Side-chain changes in a nanobody against a P-II family nitrogen regulator

The starting design was a nanobody that sat with its CDR3 against loops and a strand of the target, a P-II family nitrogen regulator from Caldisericota, while its other CDRs and framework reached the neighbouring helices. All structures and binding outcomes here were computed, and none was checked by experiment. Numbering runs sequentially along each chain and follows no antibody scheme.

Target sequence: MAYLLVVVLNKTEKINRILERFIEVDVRGATIIDSIGMGRTLEPEVSTFSTLLEIFNVGSGRYPENKTIFTVIKEEKTLREAQRVVKEELNDFKEPGTGIMFVVPVIDFVGLAPSLEEEKKAIEEKRKIEKII

Starting nanobody: EVQLVESGGGVVQPGGSLRLSCAASGFPLRLGINYWYRQAAGIERELIAAIKANGTTDYVDSVKGRFTISRDNSENTMYLQMNSLRAEDTGLYYCATEMLLNQFYRILYWGQGTLVTVSS

This is the structural model for those sequences.
């Protein structure tokens, strides 16, 4: 069993720092997608509402864009470190509108790049086979 | 754009030492996983040592205790200190860096290789 860590955040300026910290805790990659909240999807039908927000200086005339980061993590220890990193960078999600983070169990997966341990193990097995021949 | 240039290879007697260098440009080594591989004649290129972004190192059993990988982030350069060299260590040594873009595709950038010959 593996884990899918998902982070949806409005503070997009934090993404590079989070990704750098993921590298430090052995998260070897992630996918980042552009995402749009429900309010922004309604913008064409709520142009009067957007004007009112600008008048009252709410959101500075625009709904914030958000990003969704996701990564498949095989080990629970790595998952816990990745969660810790995100919480630290986002001030434990204390400010309203920061974002959400959740974990989904991954029953099965294919296509992950080989880990360093898998590469080392493959080398060890080749050496054993060559000695037998 | 990404370039790795190895140096420090040469001829050495058994029991001797060499220090290999790998200077990188176009990619900061601290943001990836950095490797040394070697290739002996007639054999596939094999991983021998790795250093992660956090500085953690790992080695295959055949070099553990004799080889040391290290990195100087300010010079964007990594090293392989090779001690107690044996004839079986003869080969072409490559540095590599892994770009951690996503989870399904490893992008490895390779140097040109530097030759190490251990002979009497």
């Amino acid at each position: 069993m593996a884990y899918l860590l998902v982070v949806v955040l409005n503070k997009t300026e934090k993404i590079n720092r989070i990704l750098e910290r993921f590298i430090e805790v052995d998260v070897r990659g992630a996918t980042i997608i552009d995402s749009i909240g429900m309010g922004r999807t309604l913008e064409p039908e709520v142009s009067t509402f957007s004007t009112l927000l600008e008048i009252f200086n709410v959101g500075s005339g625009r709904y914030p864009e958000n990003k969704t980061i996701f990564t498949v993590i095989k080990e629970e220890k790595t998952l816990r470190e990745a969660q810790r990193v995100v919480k630290e960078e986002l001030n434990d999600f204390k400010e309203p509108g920061t974002g959400i983070m959740f974990v989904v169990p991954v029953i099965d997966f294919v296509g992950l790049a080989p880990s360093l341990e898998e590469e080392k193990k493959a080398i060890e097995e080749k050496r054993k086979i060559e000695k037998i021949i | 754009e990404v370039q790795l240039v190895e140096s420090g290879g040469g001829v050495v007697q058994p029991g001797g030492s060499l220090r290999l260098s790998c200077a990188a440009s176009g990619f900061p080594l601290r943001l990836g996983i950095n490797y040394w591989y070697r290739q002996a004649a007639g054999i596939e290129r094999e991983l021998i040592a790795a250093i992660k972004a956090n500085g953690t190192t790992d080695y295959v059993d055949s070099v553990k205790g004799r080889f040391t990988i290290s990195r100087d982030n300010s010079e964007n350069t990594m090293y392989l200190q090779m001690n107690s060299l044996r004839a079986e260590d003869t080969g072409l040594y490559y540095c590599a860096t892994e770009m951690l873009l996503n989870q399904f595709y490893r992008i490895l950038y390779w140097g040109q290789g530097t030759l190490v010959t251990v002979s009497s």

In CDR3, the binder's Gln103 nestled among target Gly29, Thr71, Val72 and Leu112. It hydrogen bonded to target Thr71 and the Val72 backbone, and its own backbone paired with that of target Ala113. Binder Leu100 lay against target Ile23 and Arg28, while salt bridges joined binder Glu98 to target Arg28 and binder Arg106 to target Glu119. Each variant was built on the best design so far, called the baseline, and compared with it.

The short version for I33T with Q103H: likely worse binding. Binder Ile33, in CDR1, had rested on target Arg28, and Gln103 had supplied the hydrogen bonds just described. The variant could not be placed reliably, so its contacts are unknown. Histidine is polar, but its ring may not reproduce the reach of a glutamine amide.

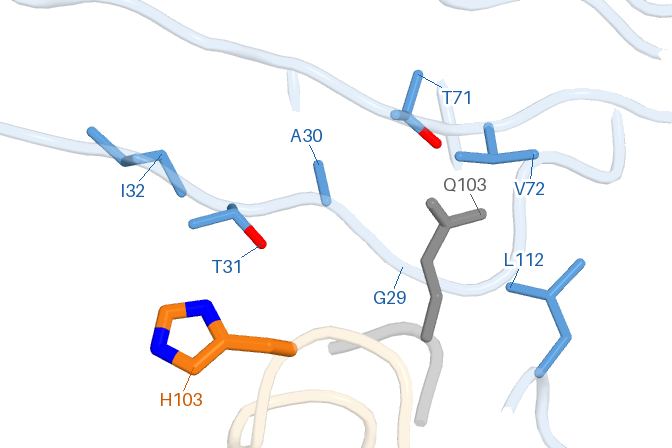
Q103H laid onto the baseline pose near target Gly29, Thr71 and Val72, with the old side chain gray, the new one orange and target residues blue. The close-ups each come from a single predicted structure, whose polar contacts are dashed; the description keeps to bonds found in a majority of the models.

Under N54I and Q103W, predicted binding was worse. Binder Asn54, in CDR2, had hydrogen bonded to the backbone of target Glu24, which an isoleucine side chain cannot do, and tryptophan is much bulkier than glutamine. No dependable pose emerged, and either change could have been responsible.

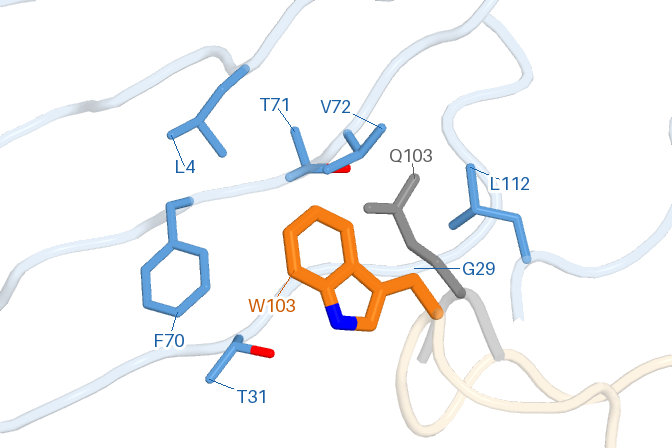
Q103W with target Gly29, Phe70, Thr71, Val72 and Leu112.

The binder with N102S and Q103F was expected to bind less tightly than the baseline. Its Asn102 had only grazed target Arg28, Gly29 and Ala30, so the loss of the hydrogen-bonding amide at 103 seems the likelier cause. The variant's placement was too uncertain to check this.

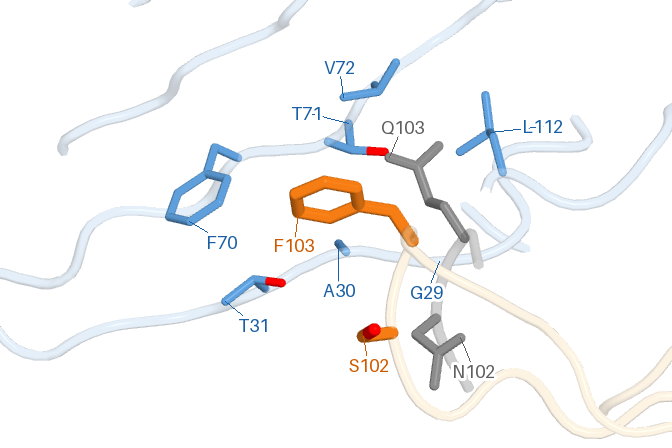
Q103F and N102S with target Gly29, Ala30, Thr71 and Val72.

For L100Y with Y105Q, both in CDR3, the predicted outcome was a large gain of affinity. Binder Tyr100 kept leucine's contact with target Arg28, traded Ile23 for Ala113, and hydrogen bonded to the target backbone at Ala113, Pro114 and Ser115. A ring tipped with a hydroxyl plausibly suits this loop because it can both pack and satisfy exposed backbone groups. Binder Tyr105 had only brushed target Ala113, and Gln105 made no lasting contact, although its share of the gain cannot be separated out.

The pose also shifted. Binder Tyr35 gained contacts with target Leu116 and the Glu117 backbone, while binder Tyr37 lost its hydrogen bond to target Glu119. Both changes were carried forward.

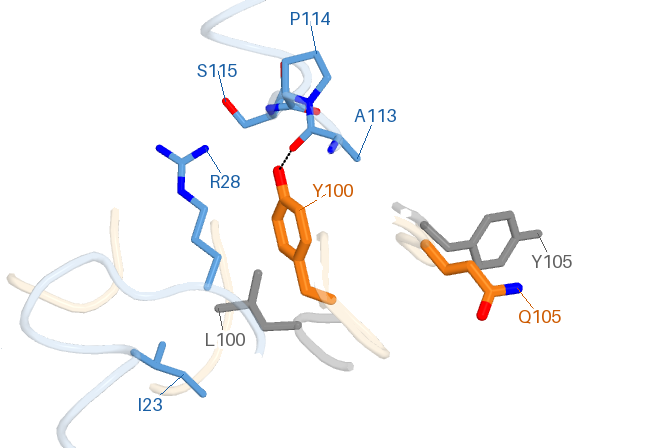
L100Y and Y105Q with target Ile23, Arg28, Ala113, Pro114 and Ser115.

The short version for N102D with L108V, also in CDR3: likely better binding. Binder Asp102 lightly touched target Arg28, where a negative charge could help, though no salt bridge formed. Binder Val108 packed against target Leu116 as leucine had, and binder Arg30 gained a salt bridge to target Glu24. These contacts did not single out either change, and both joined the baseline.

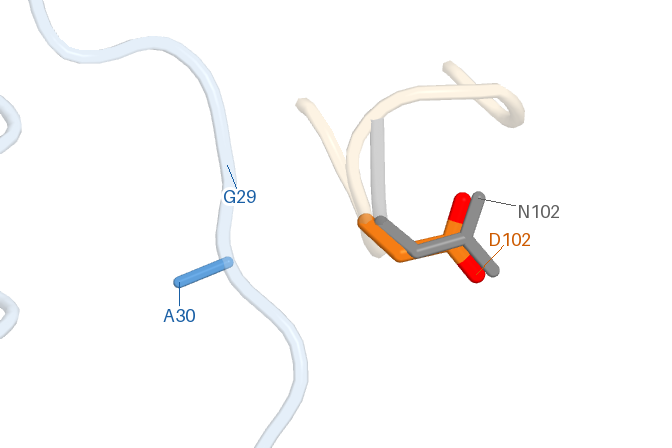
N102D beside target Gly29 and Ala30.

Under A50H and V108M, modelled binding was worse. In CDR2, Ala50 had skimmed target Glu117, whereas histidine found no steady partner. Binder Met108 still met target Leu116, but binder Tyr35 lost a hydrogen bond to that residue's backbone, and the new Arg30 salt bridge disappeared. The larger side chains may have nudged their neighbours out of position.

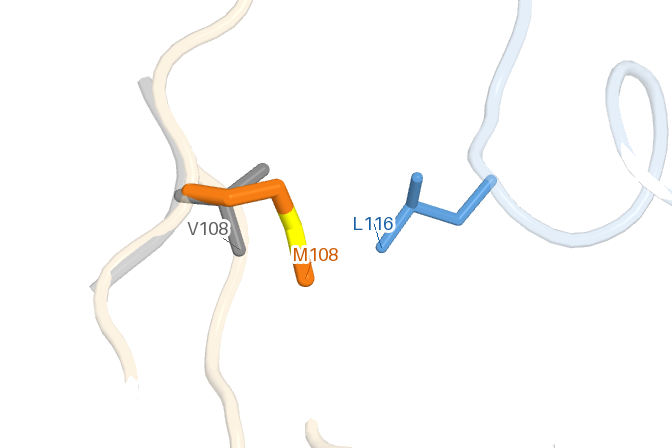
V108M beside target Leu116.

The binder with A50I and Y100D was expected to hold the target less tightly than the baseline. Its Ile50 packed against target Glu117, and its Asp100 formed a salt bridge with target Arg28. However, tyrosine's hydrogen bonds to the target backbone were gone, which suggests that a charge pair was a poor trade for them.

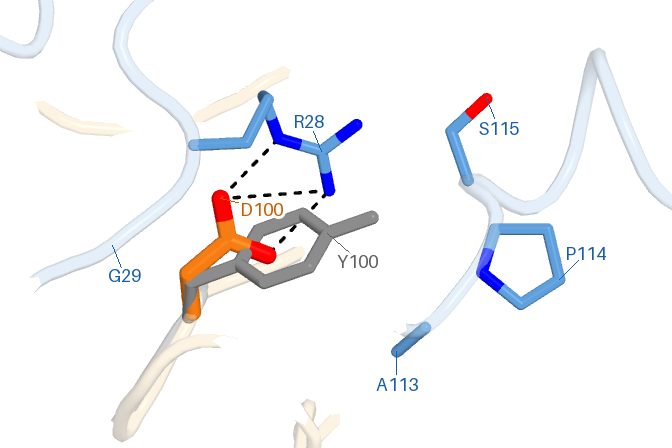
Y100D with target Arg28, Ala113, Pro114 and Ser115.

For I33N with N54G, the prediction was a gain of affinity. Binder position 33 moved from glancing contact with target Arg28 and Ser115 to glancing contact with Asp26, while position 54 stayed just in touch with target Glu24. Elsewhere, binder Lys52 gained a salt bridge to target Glu117, and binder Asp58 stopped packing against that like-charged residue, although Arg30 and Tyr35 on the binder lost polar contacts. Glycine may have let CDR2 settle more favorably, but neither change was tested alone. Both were kept.

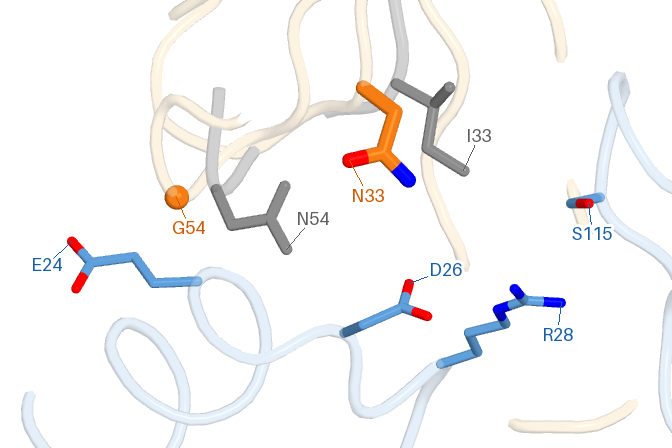
I33N and N54G with target Glu24, Asp26, Arg28 and Ser115.

The short version for G54N with F104V: likely worse binding. The restored binder Asn54 pressed against target Glu24, while Val104 in CDR3 touched target Gly111 and Ala113 as lightly as phenylalanine had. The contacts explain little here, though the result fits a preference for glycine at 54.

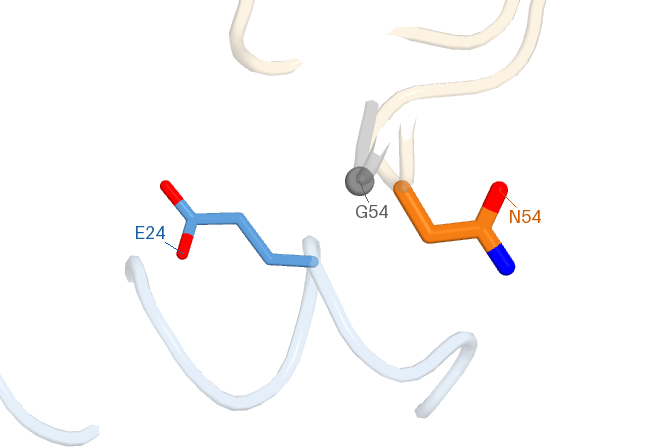
G54N beside target Glu24.

Under A53T and V108L, predicted binding was far worse. Binder Ala53, in CDR2, had sat snugly on target Ile23, which threonine only grazed, and binder Leu108 lost steady contact with target Leu116. The framework also gave up a salt bridge from its Glu44 to target Arg127. Both side chains grew yet packed less, suggesting that the extra bulk disturbed how the binder seated.

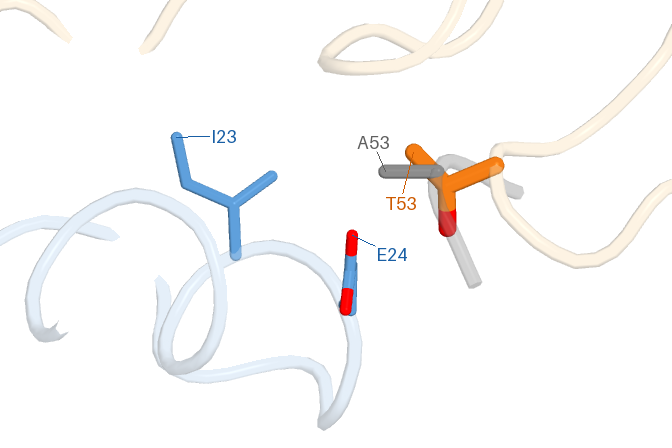
A53T beside target Ile23 and Glu24.

The binder with Q103Y and F104L was expected to bind much less tightly than the baseline. Its Tyr103 still lay against target Gly29 and Thr71 and found a hydrogen bond to the Phe70 backbone, but the bonds to target Thr71, Val72 and Ala113 were lost. Binder Leu104 packed more closely on target Gly111 and Leu112, which apparently could not make up for that network.

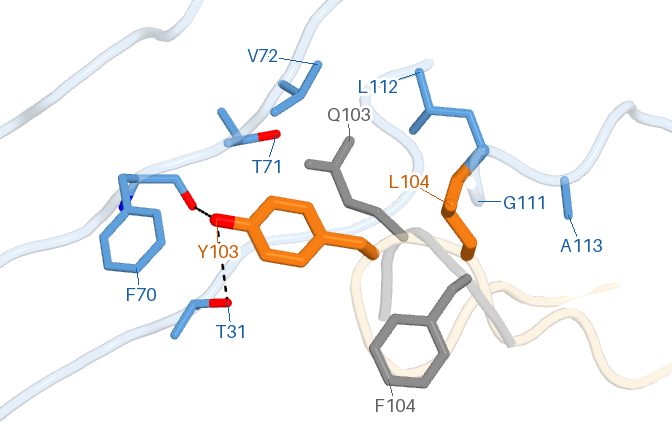
Q103Y and F104L with target Phe70, Thr71, Val72, Gly111 and Leu112.

For L101F with D102N, the predicted outcome was about the same affinity, and the baseline stayed. Neither leucine nor phenylalanine at CDR3 position 101 engaged the target steadily, and binder Asn102 brushed the same residues as aspartate. This hints that the charge at 102 mattered little, and that the earlier gain may have owed more to Val108.

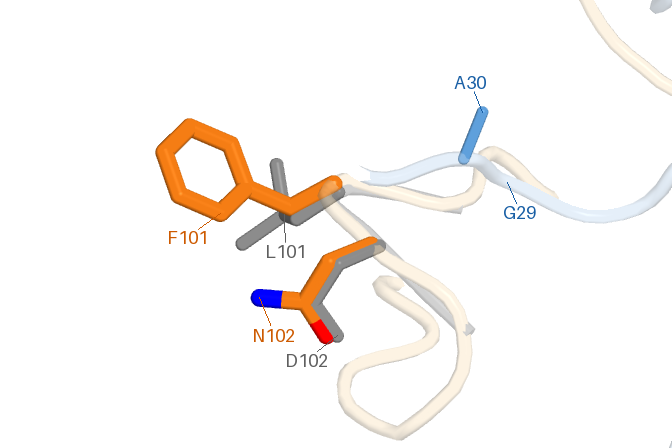
D102N and L101F with target Gly29 and Ala30.

The short version for Q103L with R106F: likely far worse binding. Binder Arg106 had bonded to the backbone of target Pro114 and paired with Glu119. No trustworthy pose was obtained, but hydrophobic replacements offer neither the arginine's charge nor the glutamine's amide, so two polar anchors were probably removed together.

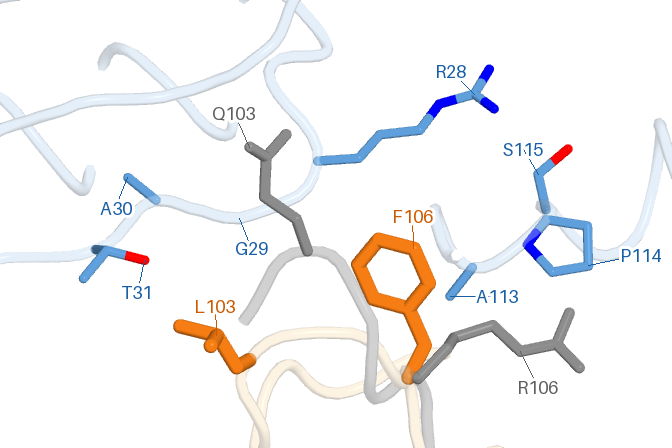
Q103L and R106F laid onto the baseline pose near target Arg28, Gly29, Ala113 and Pro114.

Under Y100R and R106Y, computed binding was far worse. Binder Arg100 still reached the target backbone, at Ala113 and Pro114, but placed a positive charge beside target Arg28. Binder Tyr106 packed against target Ala113 and replaced the salt bridge to Glu119 with a hydrogen bond. Added repulsion and weaker attraction could both have contributed.

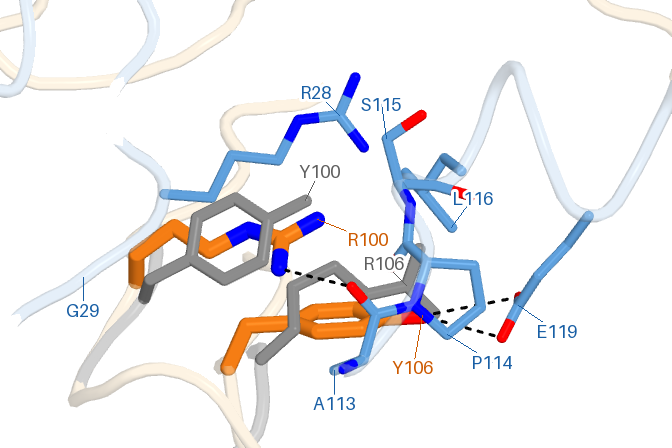
Y100R and R106Y with target Arg28, Ala113, Pro114 and Glu119.

The binder with A53R and G54A was expected to bind far more weakly than the baseline. Its Arg53 kept target Ile23, reached Arg28 and hydrogen bonded to the Val27 and Arg28 backbone, while its Ala54 leaned on target Glu24. Binder Leu31, however, lost its packing on target Glu20. The added contacts make the size of the drop hard to explain, though crowding or the loss of glycine's flexibility is possible.

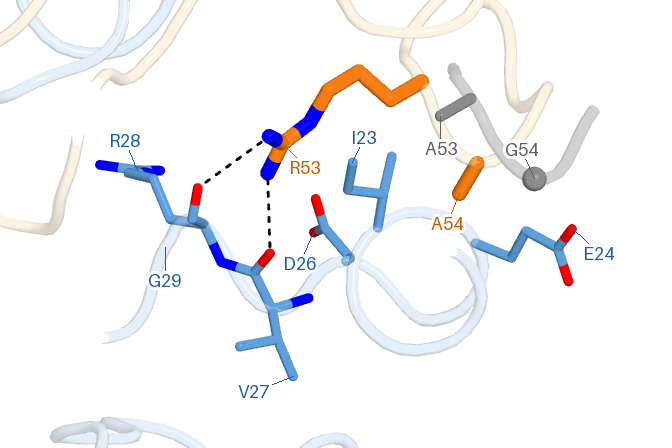
A53R and G54A with target Ile23, Glu24, Val27 and Arg28.

For Y100F with Q103P, the prediction was a loss of affinity. Binder Phe100 packed along the same target loop but, lacking the hydroxyl, made no hydrogen bonds to it. Binder Pro103 retained the backbone pairing with target Ala113 while losing Thr71 and Val72. Both sites thus kept some packing and shed hydrogen bonds, which points to those bonds as important.

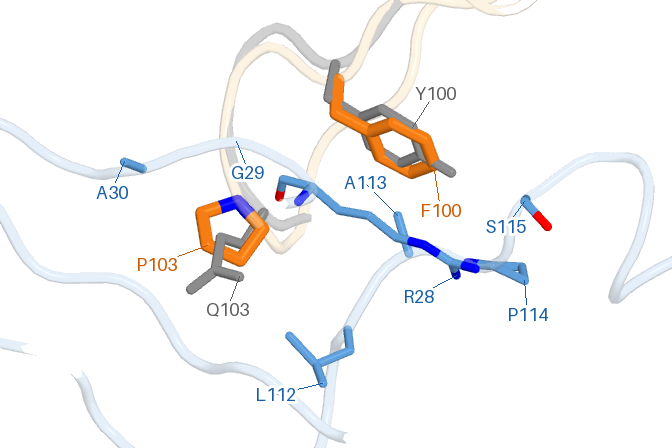
Q103P and Y100F with target Arg28, Gly29, Ala113, Pro114 and Ser115.

The short version for G54A with Q103G: likely far worse binding. The model settled on no reliable arrangement. Glycine at binder position 103 removed the side chain that had reached target Thr71 and Val72 and may have loosened CDR3, while alanine at 54 may have carried its own cost.

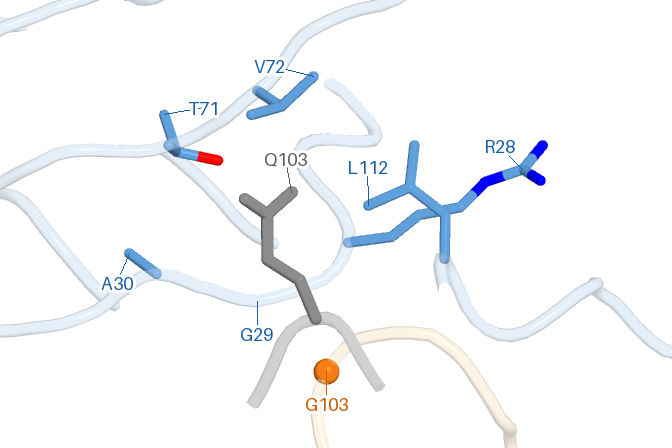
Q103G laid onto the baseline pose near target Gly29, Thr71, Val72 and Leu112.

The best design overall carried I33N, N54G, L100Y, N102D, Y105Q and L108V. It was predicted to bind far better than the start, with a confidently modelled interface.

Final nanobody: EVQLVESGGGVVQPGGSLRLSCAASGFPLRLGNNYWYRQAAGIERELIAAIKAGGTTDYVDSVKGRFTISRDNSENTMYLQMNSLRAEDTGLYYCATEMYLDQFQRIVYWGQGTLVTVSS

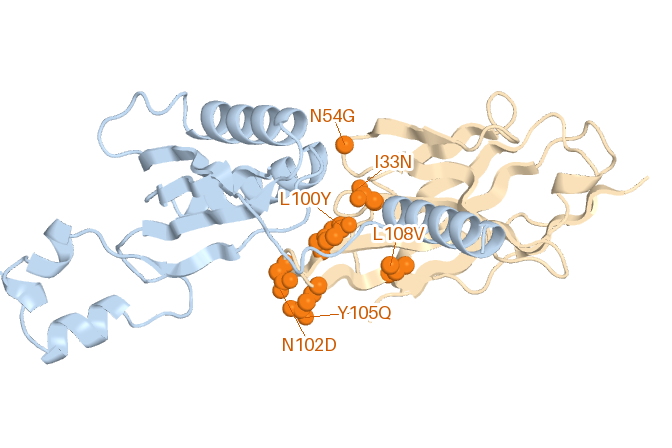
The whole final complex, with the target pale blue, the binder pale orange and side chains that differ from the start as orange spheres.

For this target, the predictions favor a CDR3 that combines packing with well-placed hydrogen bonds. That means glutamine at binder position 103 to reach target Thr71 and Val72, tyrosine at 100 to lie on target Arg28 and bond to the Pro114 and Ser115 backbone, and arginine at 106 to pair with target Glu119. Around that core they favor compact residues: alanine at 53 against target Ile23, glycine at 54 beside target Glu24, and valine at 108 against target Leu116. Binder positions 101 and 102 looked more tolerant.

The predictions argue against replacing binder Gln103 or Arg106, putting either charge at 100, or adding bulk at 50, 53, 54 or 108. Because the changes came in pairs, each preference is an inference, best supported at 103, where every variant that replaced the glutamine was predicted to bind worse.